Client: My target is a DUF2789 domain-containing protein from Pseudomonadota: MDTSPHNFAALFKQLGLPNSHQEIDAFLAAHRLADGQALADAPFWNAAQAEFLREALEEDSDWAEEVDELACRLSR

My starting antibody Fv is: VH: QVQLVQSGAEVKKPGASVKVSCKASGYTFTDHFINWMRQAPGQGLEWMGWIYPKDGGTTYADKFQGRVTFTLDTSISTAYMELSRLRSDDTAVYYCARSEVLEYTFSLDYWGQGTLVTVSS VL: DVVMTQSPLSLPVTLGQPASISCRSSQSVTSGVGVSNLHWYLQKPGQSPQLLIYLASNRYSGVPDRFSGSGSGTDFTLKISRVEAEDVGVYYCMQTFDELRTFGQGTKLEIK

Here is the predicted structure of the unmutated complex.
Amino acid sequence: MDTSPHNFAALFKQLGLPNSHQEIDAFLAAHRLADGQALADAPFWNAAQAEFLREALEEDSDWAEEVDELACRLSR
Amino acid sequence: QVQLVQSGAEVKKPGASVKVSCKASGYTFTDHFINWMRQAPGQGLEWMGWIYPKDGGTTYADKFQGRVTFTLDTSISTAYMELSRLRSDDTAVYYCARSEVLEYTFSLDYWGQGTLVTVSS
Amino acid sequence: DVVMTQSPLSLPVTLGQPASISCRSSQSVTSGVGVSNLHWYLQKPGQSPQLLIYLASNRYSGVPDRFSGSGSGTDFTLKISRVEAEDVGVYYCMQTFDELRTFGQGTKLEIK
């Protein structure tokens, strides 16, 4: 199990989402970005989640890699 | 409309096992988790764990680890809870409930009607 | 495990008056972005529980607007602005912040 402070499960926990492997897979299976849609603009985030995601990418935060991975997984 | 229908009441002796079914309808069975709870007479709700129908993955509450098993028959949209080595303090109403996934709440939005399991000598 | 403590455990109320139920957790159930993984259920006499409030403050579909939820961190409140006879039952909070979900002990609301 990944124990780093910034892993994919930790990102889900930060977003207020359940974060077991199965819960993450359920989220990713149920949600998809439209072609060309920015991650933070997706309709399934609340305002605080969207702002966190937007800031993480704009500020090149420690979360940027996990947020990019999330965007990739939701684009498939 | 979403519906969870559970199997009927059971009477068991100490040391036996019980298997309760939960048949889902009105939604895509593999989209949502199924949780199991129990409620002893006059007591509060107790979470036992969940199963994810898409891959069969489970999480069990520590109290039930080693005695409870969740299984599925996806061909009939049905989840099962089996509790083994029953004792008198396992007498309770057992509930299944769906975790809401599509709105990201994971709250328990639909519940079965409950199944009374009585364990007595 | 995250321990959820409700108060009061018994709540007699006069019809038409407000009611307030507290739920306190042993550790924060609010994420870094401020999402509270705390839900409220009502179990009416002889019935299965039903969802009232999800994520601390959102009313579930069909729940009357006299029900409201508030709070963050470790302290949460369910309020009923004007209690009706159909509101009788046991109210439970539940946290989904931790992998191992837990319920509060329940608050029994009765009409006095």

Where do they meet?

Consultant: The modelled site spans target helices and loops from Lys13 to His31 and Asn46 to Phe52. Structures and outcomes here are computed, so each verdict reflects a prediction rather than an assay. Numbering is sequential along each chain; binder residues carry VH or VL, and unprefixed residues are the target's. Each step mutates the incumbent, the best design so far.

Client: VH Phe106 packs against Pro18 and Glu23. VL Val33 contacts Gln14, Leu15, Ala48 and Phe52, and shares a backbone hydrogen bond with Gln14. Is predicted binding preserved, improved or reduced following VH F106G + VL V33E?

Consultant: Reduced. No reliable pose emerges. Losing an aromatic ring or putting charge among nonpolar neighbours could be responsible.

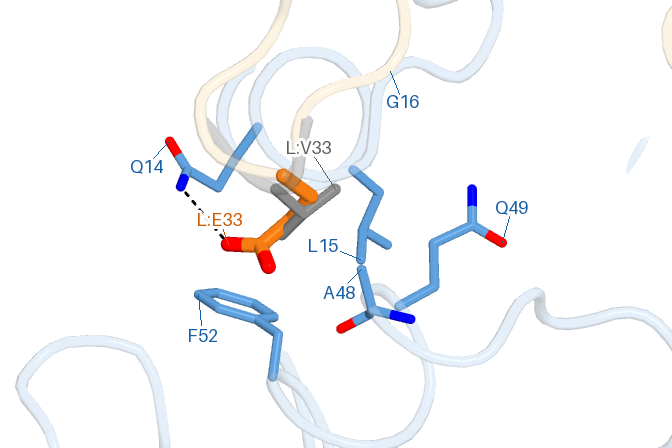
VL V33E near Gln14, Leu15 and Phe52, with the old side chain gray, the new orange and target residues blue. Each close-up shows one of several predicted models, with close polar atoms joined by dashes; a bond that most other predictions lack is treated as absent in the text.

Client: VH Tyr104 rests against Leu17 and Phe27. Is predicted binding diminished in the VH Y104G variant?

Consultant: No, it is greatly enhanced, and this becomes the incumbent. Glycine only grazes those residues, while VL Ser31 gains a hydrogen bond to Gly16's backbone. Perhaps tyrosine's hydroxyl suits this nonpolar patch poorly.

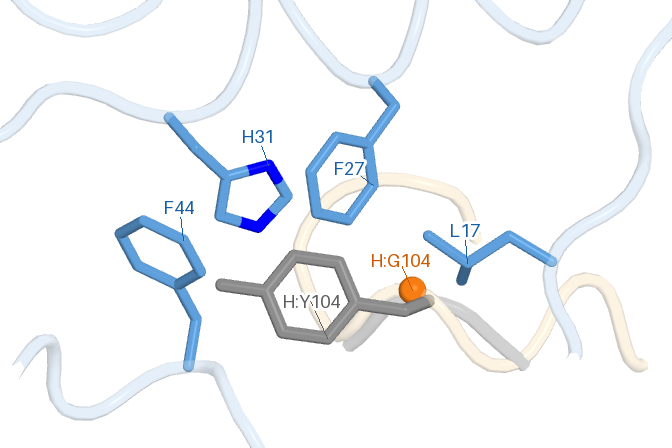
VH Y104G near Leu17 and Phe27.

Client: VH Gly57 grazes Gln22; VL Val35 contacts Gly16 and Gln49. Does VH G57A + VL V35I reduce predicted affinity?

Consultant: Yes, it does. Alanine packs against Gln22 and isoleucine adds Asn46, but VL Ser31 loses its hydrogen bonds to the target backbone. Extra bulk may shift the binder.

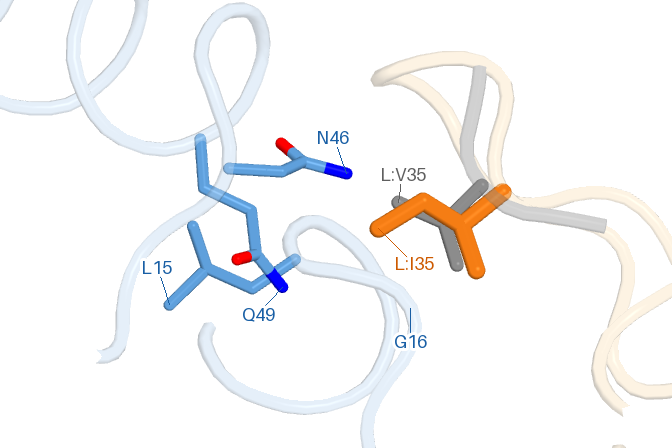
VL V35I near Gly16, Asn46 and Gln49.

Client: VH Leu102 contacts Ala30, and its backbone hydrogen-bonds to His31. Is VH L102P expected to make the binder stick better?

Consultant: No, predicted binding stays roughly level, so leucine remains. The Ala30 contact goes, as does VH Trp50's with Glu23, but the backbone bond survives, suggesting leucine's packing contributes little.

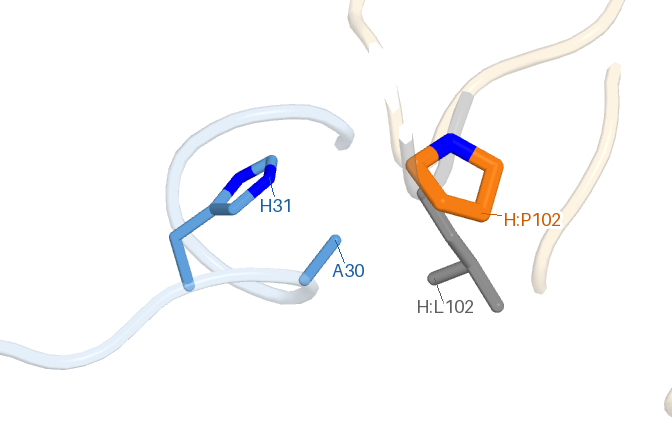
VH L102P near Ala30 and His31.

Client: VL Val33 sits among Gln14, Leu15, Ala48 and Phe52. How do you classify the predicted effect of VL V33Q on binding?

Consultant: Decreased. Glutamine keeps only Phe52, losing the backbone bond to Gln14, and VL Ser31 releases Gly16. A longer, polar side chain probably fits this niche badly.

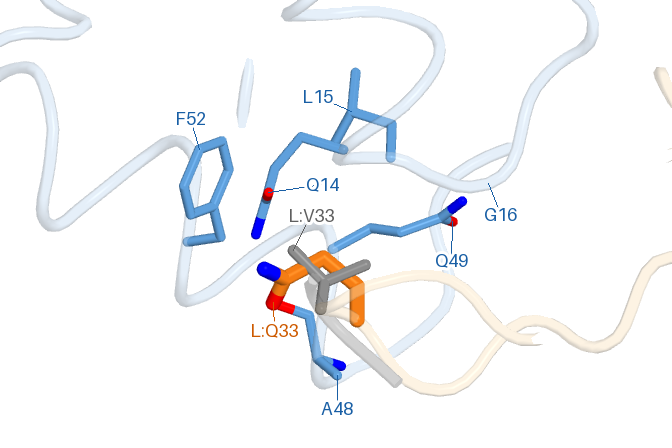
VL V33Q near Gln14, Ala48 and Phe52.

Client: VH Val101 touches Ala26. Is VH V101F a predicted gain-of-affinity mutation?

Consultant: No, computed affinity is about unchanged, and valine stays. Phenylalanine reaches Phe27 and His31 instead, while VH Leu102 loses its bond to His31. Gains and losses may cancel.

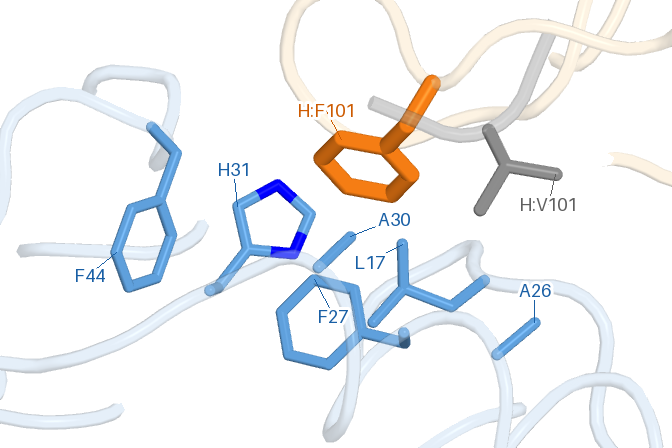
VH V101F near Ala26, Phe27 and His31.

Client: VH Leu102 meets Ala30 and His31; VH Gly104 skims Leu17 and Phe27. Is modelled binding preserved, improved or reduced following VH L102E + VH G104F?

Consultant: Preserved, so the incumbent stands. Phenylalanine covers Ala26, Phe27, Ala30 and His31, but glutamate merely brushes His31 and VH Val101 leaves Ala26. This patch apparently has room for a ring, at some cost nearby.

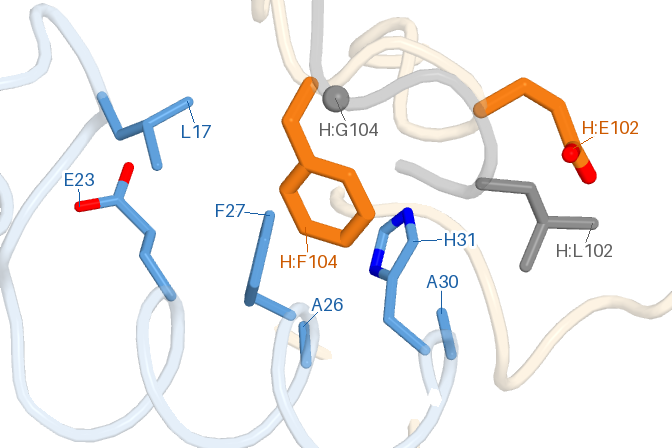
VH L102E + VH G104F near Phe27, Ala30 and His31.

Client: With VH Val101 against Ala26, is predicted binding diminished in the VH V101I variant?

Consultant: No, it is about the same, and valine stays. Isoleucine keeps Ala26, probably serving equally well. A new backbone bond from VL Phe97 to Lys13 brings no evident benefit.

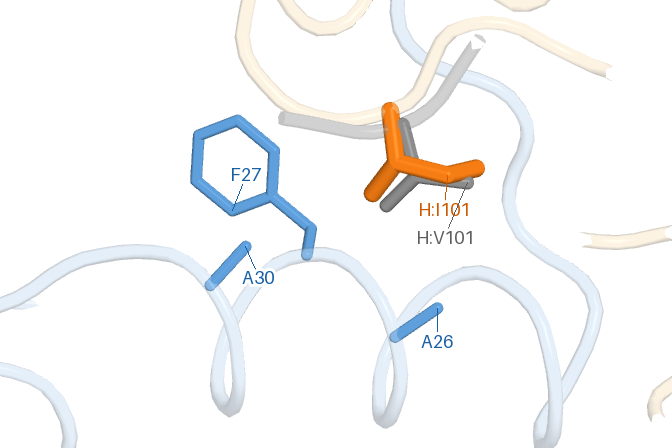
VH V101I near Ala26, Phe27 and Ala30.

Client: VH Tyr52 contacts Gln22 and Ala26; VL Ser31 hydrogen-bonds to the Gln14 and Gly16 backbones. Does VH Y52L + VL S31E reduce predicted affinity?

Consultant: Yes, sharply, leaving no trustworthy pose. Glutamate cannot donate hydrogen bonds as serine does, and leucine lacks tyrosine's flat face; either could matter.

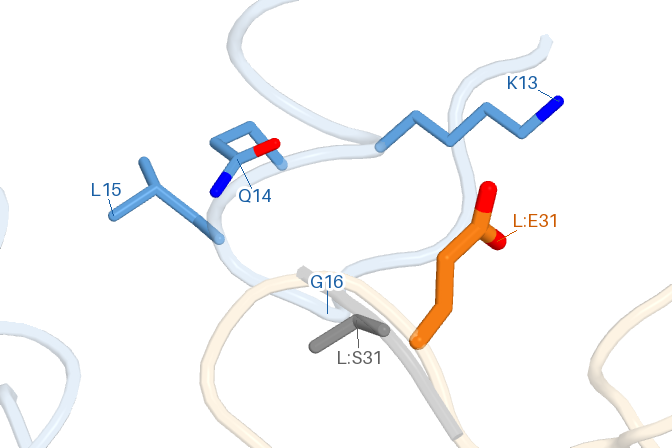
VL S31E near Lys13, Gln14 and Gly16.

Client: VL Gly32 brushes Gln14; VL Arg101 forms a salt bridge with Glu23. Is VL G32N + VL R101N expected to make the binder stick better?

Consultant: No, predicted binding worsens. VL Asn32 packs and hydrogen-bonds with Gln14, but VL Asn101 makes no lasting contact. The lost salt bridge plausibly outweighs the gain.

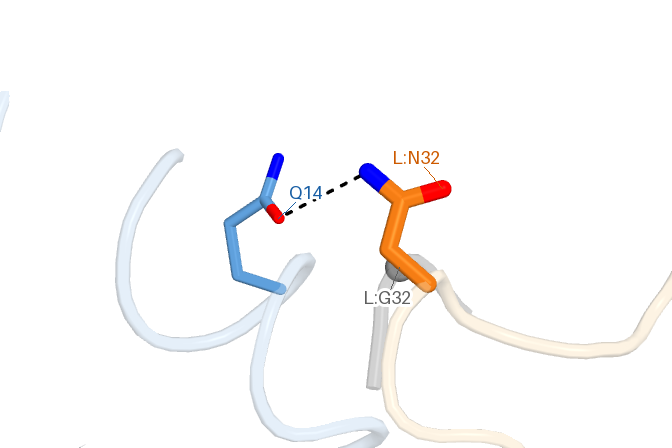
VL G32N near Gln14.

Client: VH Trp50 lies against Gln22 and Glu23; VL Val33 fills its niche between Gln14 and Phe52. Classify predicted binding after VH W50Y + VL V33H.

Consultant: Greatly decreased. The pose is too uncertain to read. Histidine may crowd the niche, or tyrosine may cover less of the helix than tryptophan.

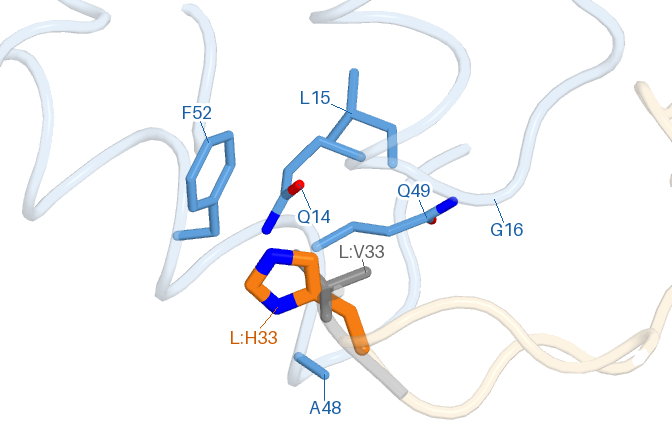
VL V33H near Leu15, Ala48 and Phe52.

Client: VL Ser31 bonds to Gln14 and Gly16, while VL Val33 holds Gln14 and the nonpolar niche. Is VL S31A + VL V33G a predicted gain in affinity?

Consultant: No, computed affinity falls steeply, with no dependable pose. Removing both the hydroxyl and valine's packing probably unmoors CDR-L1, though their shares cannot be separated.

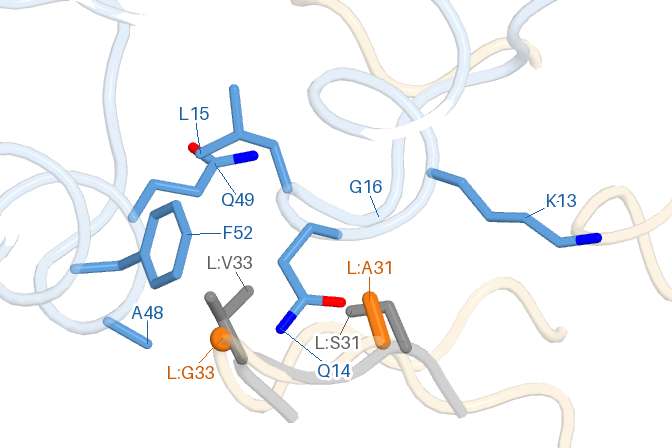
VL S31A + VL V33G near Gln14, Gly16 and Phe52.

Client: Given VL Ser31's bonds to Gln14 and Gly16, is predicted binding preserved, improved or reduced following VL S31K?

Consultant: Reduced. Lysine contacts Lys13, Gly16 and Leu17 and hydrogen-bonds to Asn19 and Leu17's backbone, while VL Gly32 gains a backbone bond with Lys13. However, serine's bonds go, as does the packing of VL Val33 against Gln14 and VL Val35 against Gln49. The loop's original seating seems worth more than the new contacts.

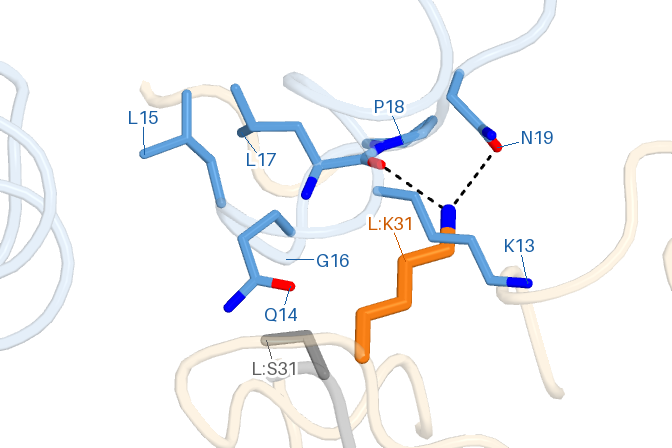
VL S31K near Lys13, Leu17 and Asn19.

Client: VH His32 has no stable target contact; VH Leu102 meets Ala30 and His31. Is predicted binding diminished in the VH H32D + VH L102E variant?

Consultant: No, it is enhanced, and both mutations join the incumbent. Aspartate makes no stable contact either, and glutamate keeps only the backbone bond to His31. The contacts do not explain the gain, and neither mutation earns sole credit.

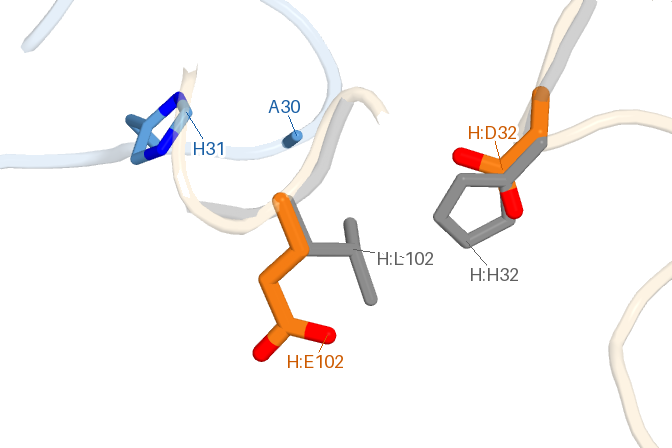
VH H32D + VH L102E, with Ala30 and His31.

Client: VH Asp32 lacks a steady partner, and VH Gly104 grazes Leu17. Does VH D32Y + VH G104P reduce predicted affinity?

Consultant: No, it leaves it about as is, and the incumbent stands. Tyrosine finds no partner either. Proline meets Phe27 and His31, perhaps offsetting the packing that VH Trp50 loses at Ser20 and VH Val101 at Ala26.

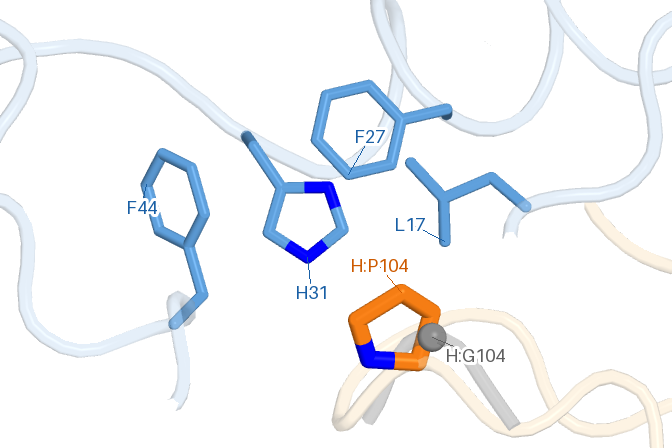
VH G104P near Leu17, Phe27 and His31.

Client: VH Glu102 bonds to His31 through its own backbone. Is VH E102S expected to make the binder stick better?

Consultant: No, predicted binding stays roughly where it is, and glutamate remains. Serine makes the same bond, suggesting the negative charge is dispensable.

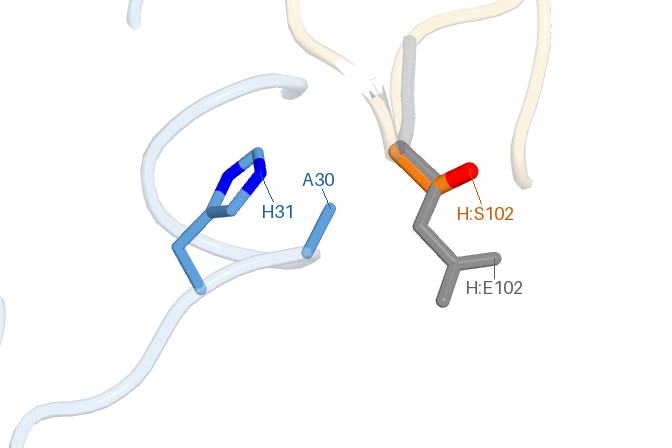
VH E102S near Ala30 and His31.

Client: VL Glu99 has no lasting target contact; VL Arg101 pairs with Glu23. How do you classify predicted binding after VL E99D + VL R101Y?

Consultant: Decreased. Aspartate just brushes Asn19, and tyrosine hydrogen-bonds to Glu23. A neutral bond probably replaces the salt bridge poorly, though aspartate may contribute.

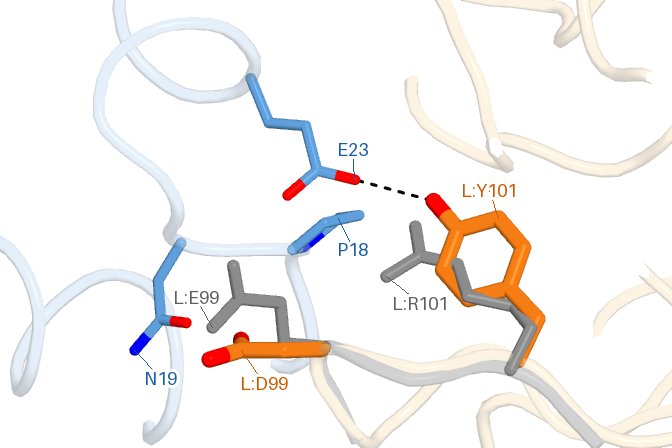
VL E99D + VL R101Y near Asn19 and Glu23.

Client: VH Phe33 covers Gln22, Glu23 and Ala26. Is VH F33L a predicted gain-of-affinity mutation?

Consultant: No, computed affinity is essentially unchanged, and phenylalanine stays. Leucine retains only Glu23, so the ring's other contacts appear expendable.

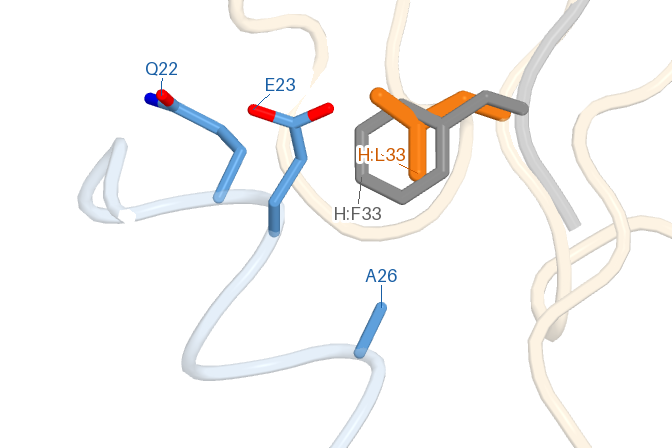
VH F33L near Gln22, Glu23 and Ala26.

Client: Which design is best overall?

Consultant: VH H32D + VH L102E + VH Y104G, predicted to bind far better than the start, with moderate confidence in its interface: VH: QVQLVQSGAEVKKPGASVKVSCKASGYTFTDDFINWMRQAPGQGLEWMGWIYPKDGGTTYADKFQGRVTFTLDTSISTAYMELSRLRSDDTAVYYCARSEVEEGTFSLDYWGQGTLVTVSS VL: DVVMTQSPLSLPVTLGQPASISCRSSQSVTSGVGVSNLHWYLQKPGQSPQLLIYLASNRYSGVPDRFSGSGSGTDFTLKISRVEAEDVGVYYCMQTFDELRTFGQGTKLEIK

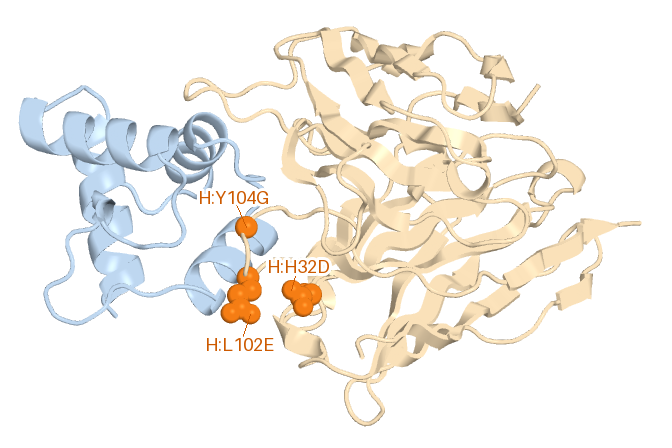
The final complex, with the target pale blue, the binder pale orange and side chains differing from the start as orange spheres.

Client: What does this target want from a binder?

Consultant: The predictions favor a closely seated CDR-L1: a small hydrogen-bond donor at VL Ser31 for the target backbone, and compact, nonpolar VL Val33 against Leu15, Ala48 and Phe52. Longer polar replacements lose at both positions. They also favor keeping positive VL Arg101 opposite Glu23, and aromatic VH Trp50, VH Tyr52 and VH Phe106 along Pro18 to Ala26, although that evidence comes from paired mutations.

The side facing Phe27 and His31 is more permissive. VH position 101 accepts larger hydrophobic residues, and VH position 102 keeps its backbone bond with varied side chains. At VH position 104, glycine is strongly favored over tyrosine, while phenylalanine and proline are tolerated in the pairs tried. The predictions argue against tyrosine there, and against adding contacts at the expense of CDR-L1's hydrogen bonds or the Glu23 salt bridge.